A leucine on a helix of the target, a VRR-NUC domain-containing protein, lies at the heart of this site, touched by five residues of the starting nanobody.

The target sequence: MKSEHQIQSEIMLAVSQAGNKIFRSNVGKVQMIDGRWFDTGLPKGHADLYGFRPDGQVFYIEVKSETGRVRPDQINFLETMRKNGALAGIARSVEDAMEIINGKAHES

The starting nanobody: QVQLVESGGGMVQPGGSLRLSCAASGFTIGNTDMSWVRRAPGKGPEWVSTIKGGGGATSYADSVKGRFTISRDNAKNTLYLQMNSLKPEDTALYYCATTVIENGELQFHWGQGTQVTVSS

Structure prediction before any mutation:
């Protein structure tokens, strides 16, 4: 059974190879290039992955394992992003992620 | 600027061994999580292994546990994947990949890949 981080790595490679820019968000601390620790400042509920297509359309992807539960703060984040014109959704596979990115901006 | 260059692939018979290398520049590999991800012909990416920054904890896909070993040499800024007991289903293009902070953003980087072909 694949973990969330394993699925993230697969999604990031597929999405990047399809010509998109994709970034991993990390709530809390990450180690910088120079070795220092950096607090990212991202809010709880921020999607795991985000980026944009070549046409500039932004997207947000919350990654979950096959059985992972989506938290209410994660749902609220995705809904807020969709309301503001981003593509946003939950992905449990590369296929899910590509469906999100290949969709259109929300109708309203 | 961040760059990843994979090497060490080739053709090998089933049961054989190969050691892949990923030369990194523009960042210190000991400070980031480093991963190997492979793409078999006609298939999507499959995560293989990760070595975490700092303490260097390792993890592996079930399909390669006990056969593959991820490691790094921080002095050479190089990531390795030792692949033993190779099977035809290990045939794939192997990429190293990482996320590093650049200009305040966690940016994903991957190399061009190195081909591994396991056939008799």
């Amino acid at each position: 059974m694949k973990s969330e981080h394993q699925i993230q790595s697969e999604i990031m490679l597929a999405v990047s190879q399809a010509g998109n820019k994709i970034f991993r968000s990390n709530v809390g601390k990450v180690q910088m290039i120079d070795g220092r620790w950096f607090d990212t400042g991202l809010p709880k509920g921020h999607a795991d992955l985000y980026g944009f297509r070549p046409d500039g359309q932004v997207f947000y992807i919350e990654v979950k394992s096959e059985t992972g539960r989506v938290r209410p703060d994660q749902i609220n984040f995705l809904e807020t992003m969709r309301k503001n014109g981003a593509l946003a959704g939950i992905a449990r596979s590369v296929e899910d992620a590509m469906e999100i990115i290949n969709g259109k901006a929300h109708e309203s | 600027q961040v760059q990843l260059v994979e090497s060490g692939g080739g053709m090998v018979q089933p049961g054989g061994s190969l050691r892949l290398s990923c030369a990194a520049s523009g960042f210190t590999i000991g400070n980031t999580d480093m991963s190997w991800v492979r793409r078999a012909p006609g298939k999507g990416p499959e995560w293989v292994s990760t070595i975490k920054g700092g303490g260097g904890a390792t993890s592996y896909a079930d399909s390669v546990k006990g056969r593959f070993t991820i490691s790094r040499d921080n002095a050479k800024n190089t990531l390795y994947l030792q692949m033993n007991s190779l099977k035809p289903e290990d045939t794939a293009l192997y990429y190293c990949a990482t996320t590093v902070i650049e200009n305040g953003e966690l940016q994903f980087h991957w190399g061009q890949g190195t081909q591994v072909t396991v056939s008799s």

That leucine, target L13, meets binder framework residues V37, P45, Y95 and W110, along with F108 of the CDR3 loop. All structures and changes in binding described here are computed, and none has been checked by experiment. Each trial makes one mutation in the parent, the best design so far, which is replaced only when a variant improves on it.

What does F108Y do in the binder's CDR3? The predicted effect is neutral. Tyrosine lies against target M12, L13 and S16 as phenylalanine does, and its hydroxyl gains no hydrogen bond. Binder W47 picks up contacts with target H5 and S9, while binder L106 and Q107 lose theirs with target F23, R24 and N26, so gains and losses may cancel.

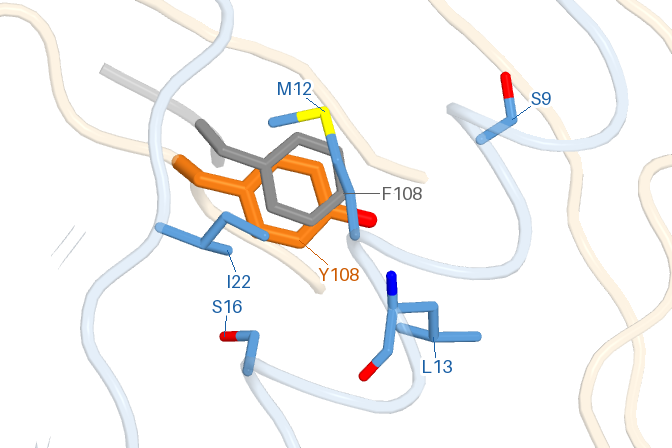
F108Y is shown with the old side chain gray, the new one orange, and target S9, M12, L13, S16 and I22 blue. In every panel, a dashed line is a polar contact in that particular model; some don't hold up in repeat predictions, and the text doesn't count them.

How does N31D, in CDR1, fare? The modelled interaction is about as strong as before. Neither residue keeps a steady contact with the target, so the new charge has no evident partner.

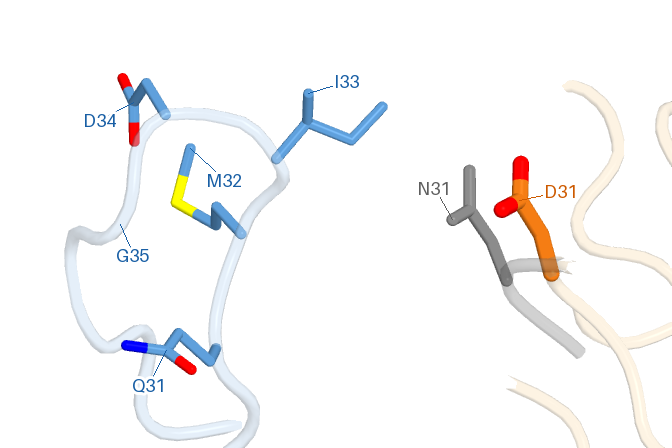
N31D is shown with target Q31 through G35.

What follows from F27W, also in CDR1? The calculation has no clear preference. Tryptophan reaches I33 in a target loop, where phenylalanine has no lasting contact, but the added touch appears to be worth little.

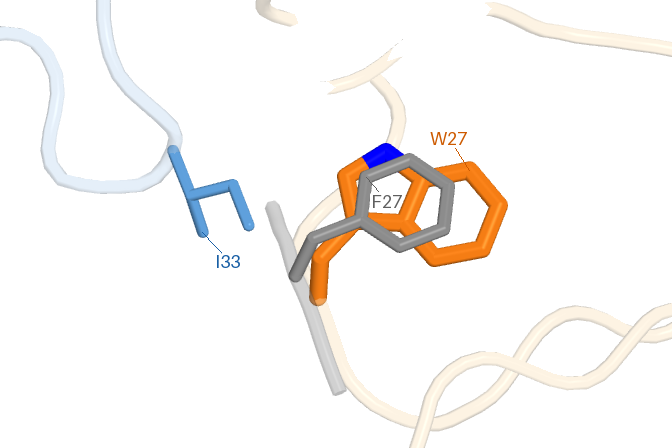
F27W appears beside target I33.

What happens when D33G removes a CDR1 side chain? The predicted effect is strongly negative. The aspartate has no steady target contact, yet with glycine the binder cannot be placed reliably. Contacts do not explain this, though glycine's flexibility may unsettle the loop.

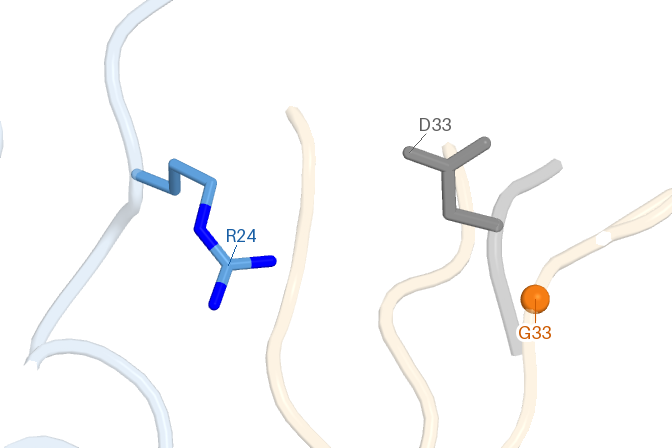
D33G is shown with target R24.

What comes of E105F, which trades a CDR3 charge for a ring? It is predicted to stabilize the complex and is carried forward. Glutamate makes a hydrogen bond to target Y50, whereas phenylalanine rests against both F23 and Y50. These aromatic strand residues seem better served by a broad nonpolar partner.

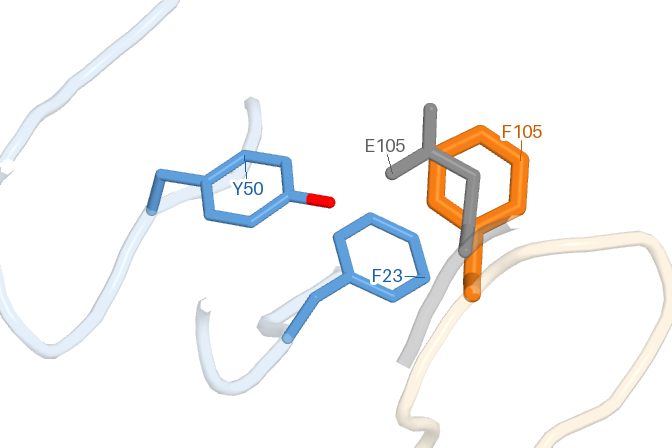
E105F is shown with target F23 and Y50.

Does the larger ring of F105W make a difference? Predicted binding hardly moves, so F105 stays. Tryptophan covers the same target pair, F23 and Y50, and its extra area finds no new partner.

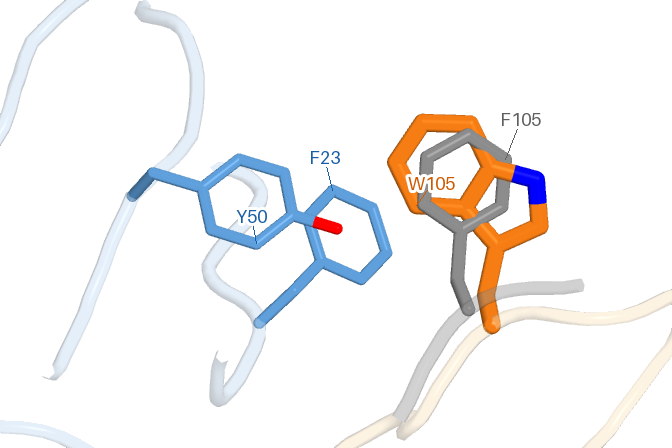
F105W appears with target F23 and Y50.

How does the complex respond to T99M in CDR3? The modelled interaction gets weaker. Threonine only grazes target M12 and R24, while methionine presses against both and reaches F23. More contact need not help, and the longer chain may crowd this spot or hem in the arginine's charge.

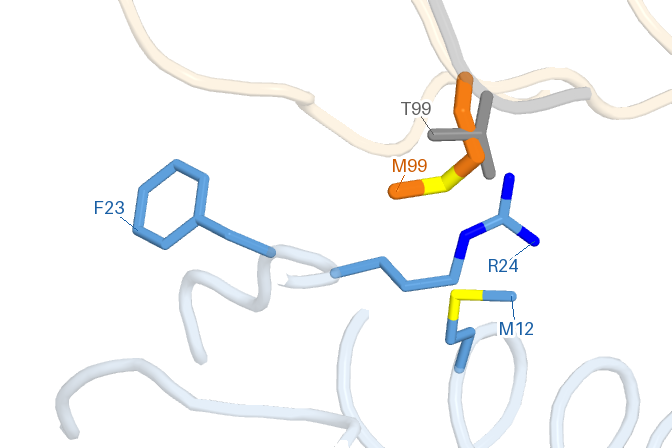
T99M is shown among target M12, F23 and R24.

What about F105M, which replaces the ring with a flexible chain? The predicted effect is negligible. Methionine keeps the contact with target F23 and gives up Y50, suggesting that a long nonpolar side chain can stand in for an aromatic one.

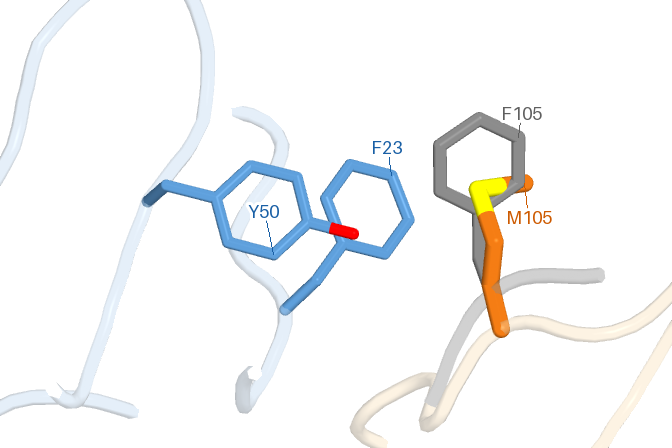
F105M is drawn with target F23 and Y50.

What does F108Y do now that the parent carries F105? It is favored by the calculation and joins the parent. Tyrosine retains the contacts with target M12, L13 and S16, adds I22, and forms a hydrogen bond to the backbone of L13. Binder W47 also gains a contact with target S9. The same mutation is neutral alongside E105, so F105 may seat the loop where the hydroxyl can find its partner.

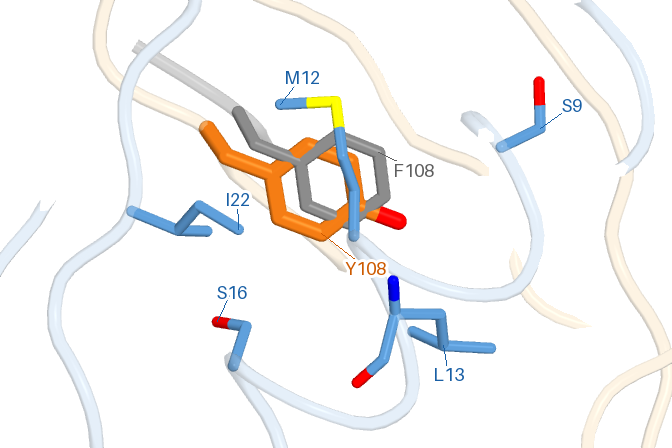
F108Y is shown with target S9, M12, L13, S16 and I22.

What is the effect of Q107R, next door in CDR3? It is predicted to destabilize the complex greatly. Both side chains touch target F23, but arginine brings a positive charge close to target K21. Repulsion between like charges is the likely cost.

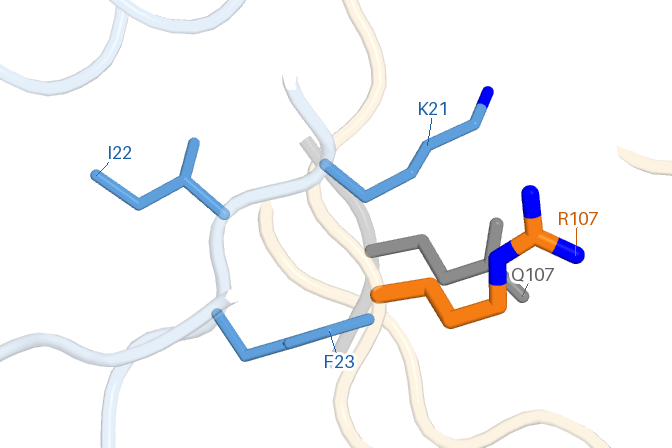
Q107R is shown with target K21, I22 and F23.

How does the shorter, branched side chain of F105V fare? The calculation disfavors it. Valine still meets target F23 but misses Y50, and binder L106 loses its backbone hydrogen bond with target R24. Since methionine also misses Y50 without penalty, the likelier causes are valine's short reach and the disturbed backbone pairing.

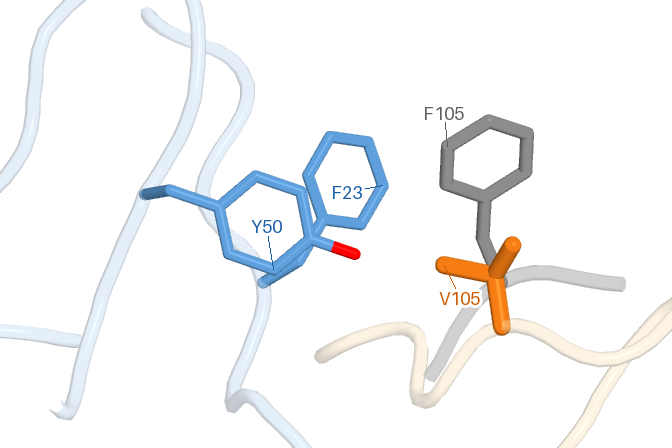
F105V appears beside target F23 and Y50.

What happens when T99D adds a negative charge to CDR3? Modelled binding stays about level, and T99 remains. Aspartate keeps threonine's contact with target R24 and adds a salt bridge to it. However, binder L106 loses its backbone bond and packing with R24, and binder Q107 leaves target F23, which may offset the attraction.

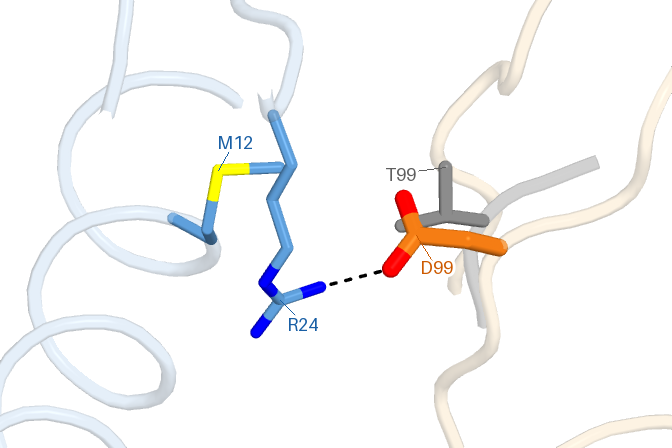
T99D is shown with target M12 and R24.

What does the smaller ring of Y108H do? The modelled interaction gets much weaker. No reliable arrangement of the complex emerges, so there are no new contacts to compare. Histidine is more polar and shorter than tyrosine, and may reproduce neither its packing on the target helix nor its bond to the L13 backbone.

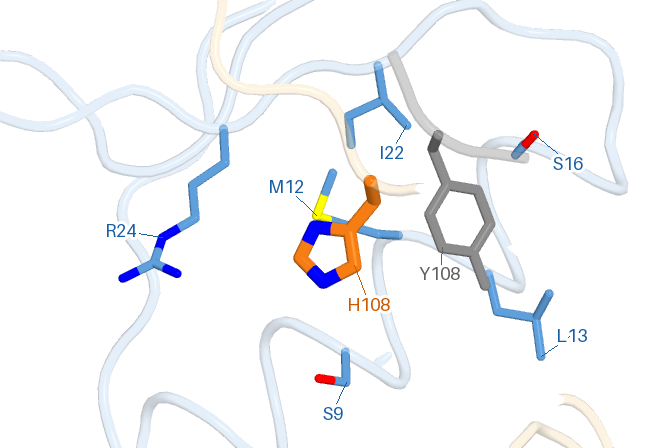
Y108H is shown with target S9, M12, L13, S16, I22 and R24.

How does T99I compare with the parent? The predicted effect is negative. Isoleucine adds target M12 to the existing R24 contact, while binder W110 loses its hydrogen bond to target S16. Together with methionine, this suggests that larger nonpolar residues suit position 99 poorly.

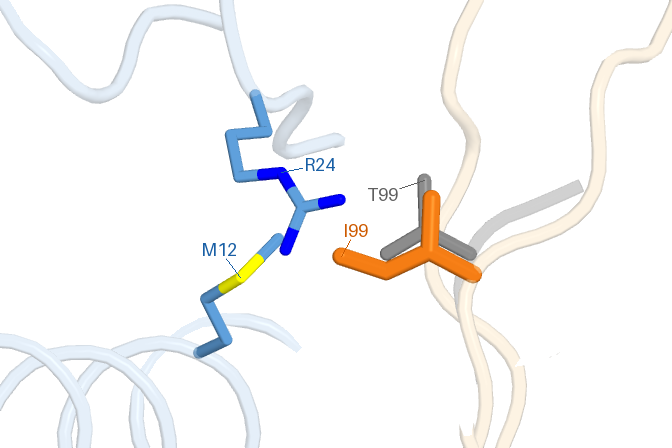
T99I is drawn with target M12 and R24.

What comes of placing a ring in CDR3 with Q107Y? It is predicted to destabilize the complex. Tyrosine touches target F23 just as glutamine does, so the contacts leave the loss unexplained.

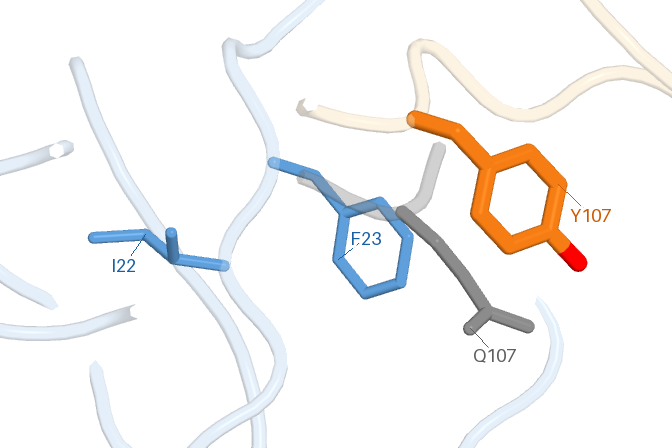
Q107Y appears with target I22 and F23.

What comes of placing an acid there with Q107D? The modelled interaction gets stronger, and D107 is carried forward. Aspartate preserves the contact with target F23 and forms a salt bridge with K21. The opposite outcomes of arginine and aspartate suggest that this lysine sets the charge preference here.

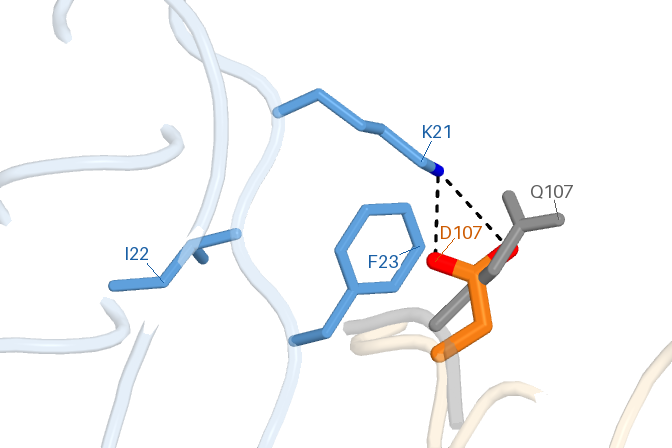
Q107D is shown with target K21, I22 and F23.

Does G55S, in CDR2, change anything? Predicted binding is essentially unchanged. Neither glycine nor serine holds a contact with the target.

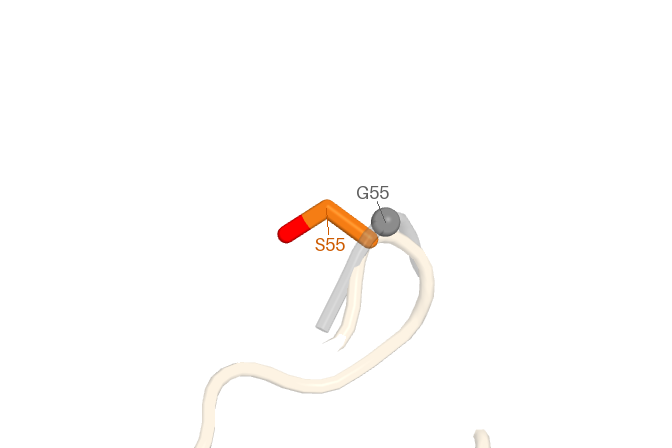
G55S is shown with no target residue near enough to draw.

What does the larger ring of Y108W do? It is heavily disfavored by the calculation. Tryptophan still lies against target M12 and L13 and makes a hydrogen bond to S16, but gives up I22 and the bond to the L13 backbone. Binder W47 and T50 also lose contacts with target H5, as does binder T99 with target R24. The bulkier ring probably shifts the binder on the helix.

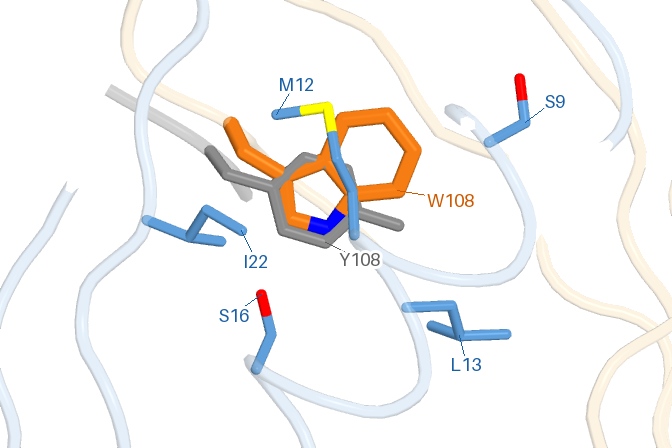
Y108W is shown with target S9, M12, L13, S16 and I22.

The best design overall carries E105F, F108Y and Q107D, and its predicted interaction is far stronger than that of the start, with a confidently modelled interface.

Its sequence: QVQLVESGGGMVQPGGSLRLSCAASGFTIGNTDMSWVRRAPGKGPEWVSTIKGGGGATSYADSVKGRFTISRDNAKNTLYLQMNSLKPEDTALYYCATTVIENGFLDYHWGQGTQVTVSS

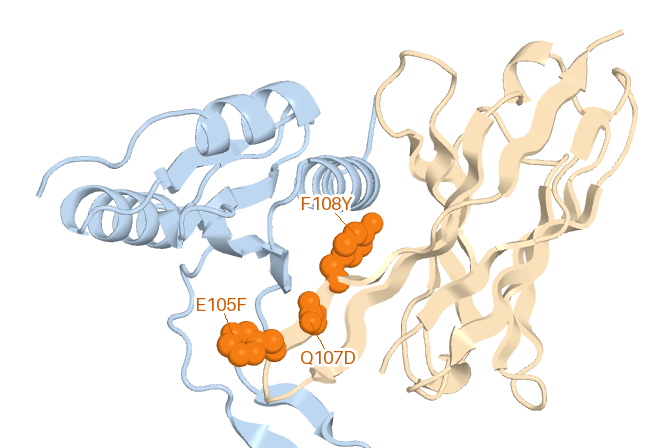
The whole complex is shown with the target pale blue, the binder pale orange, and side chains that differ from the start as orange spheres.

The predictions favor a binder that covers the target helix with nonpolar side chains and edges that patch with hydrogen bonds. Binder V37, P45, Y95 and W110 surround target L13, binder W47 lies along target H5 to E10, and binder R39 and Y95 bond to target Q17. These framework positions are never varied, so their role is inferred from contacts alone.

In CDR3, the calculation prefers a sizeable nonpolar residue at 105 against target F23, with phenylalanine, tryptophan and methionine about equal. With F105 present, it favors tyrosine at 108, bonded to the target L13 backbone, and aspartate at 107, paired with target K21. Position 99 does best small and polar beside target R24, whose backbone pairs with binder L106.

The predictions argue against glutamate or valine at 105, arginine or tyrosine at 107, histidine or tryptophan at 108, larger nonpolar residues at 99, and glycine at 33. An added contact is not enough in itself, and is best weighed against what the rest of the interface gives up.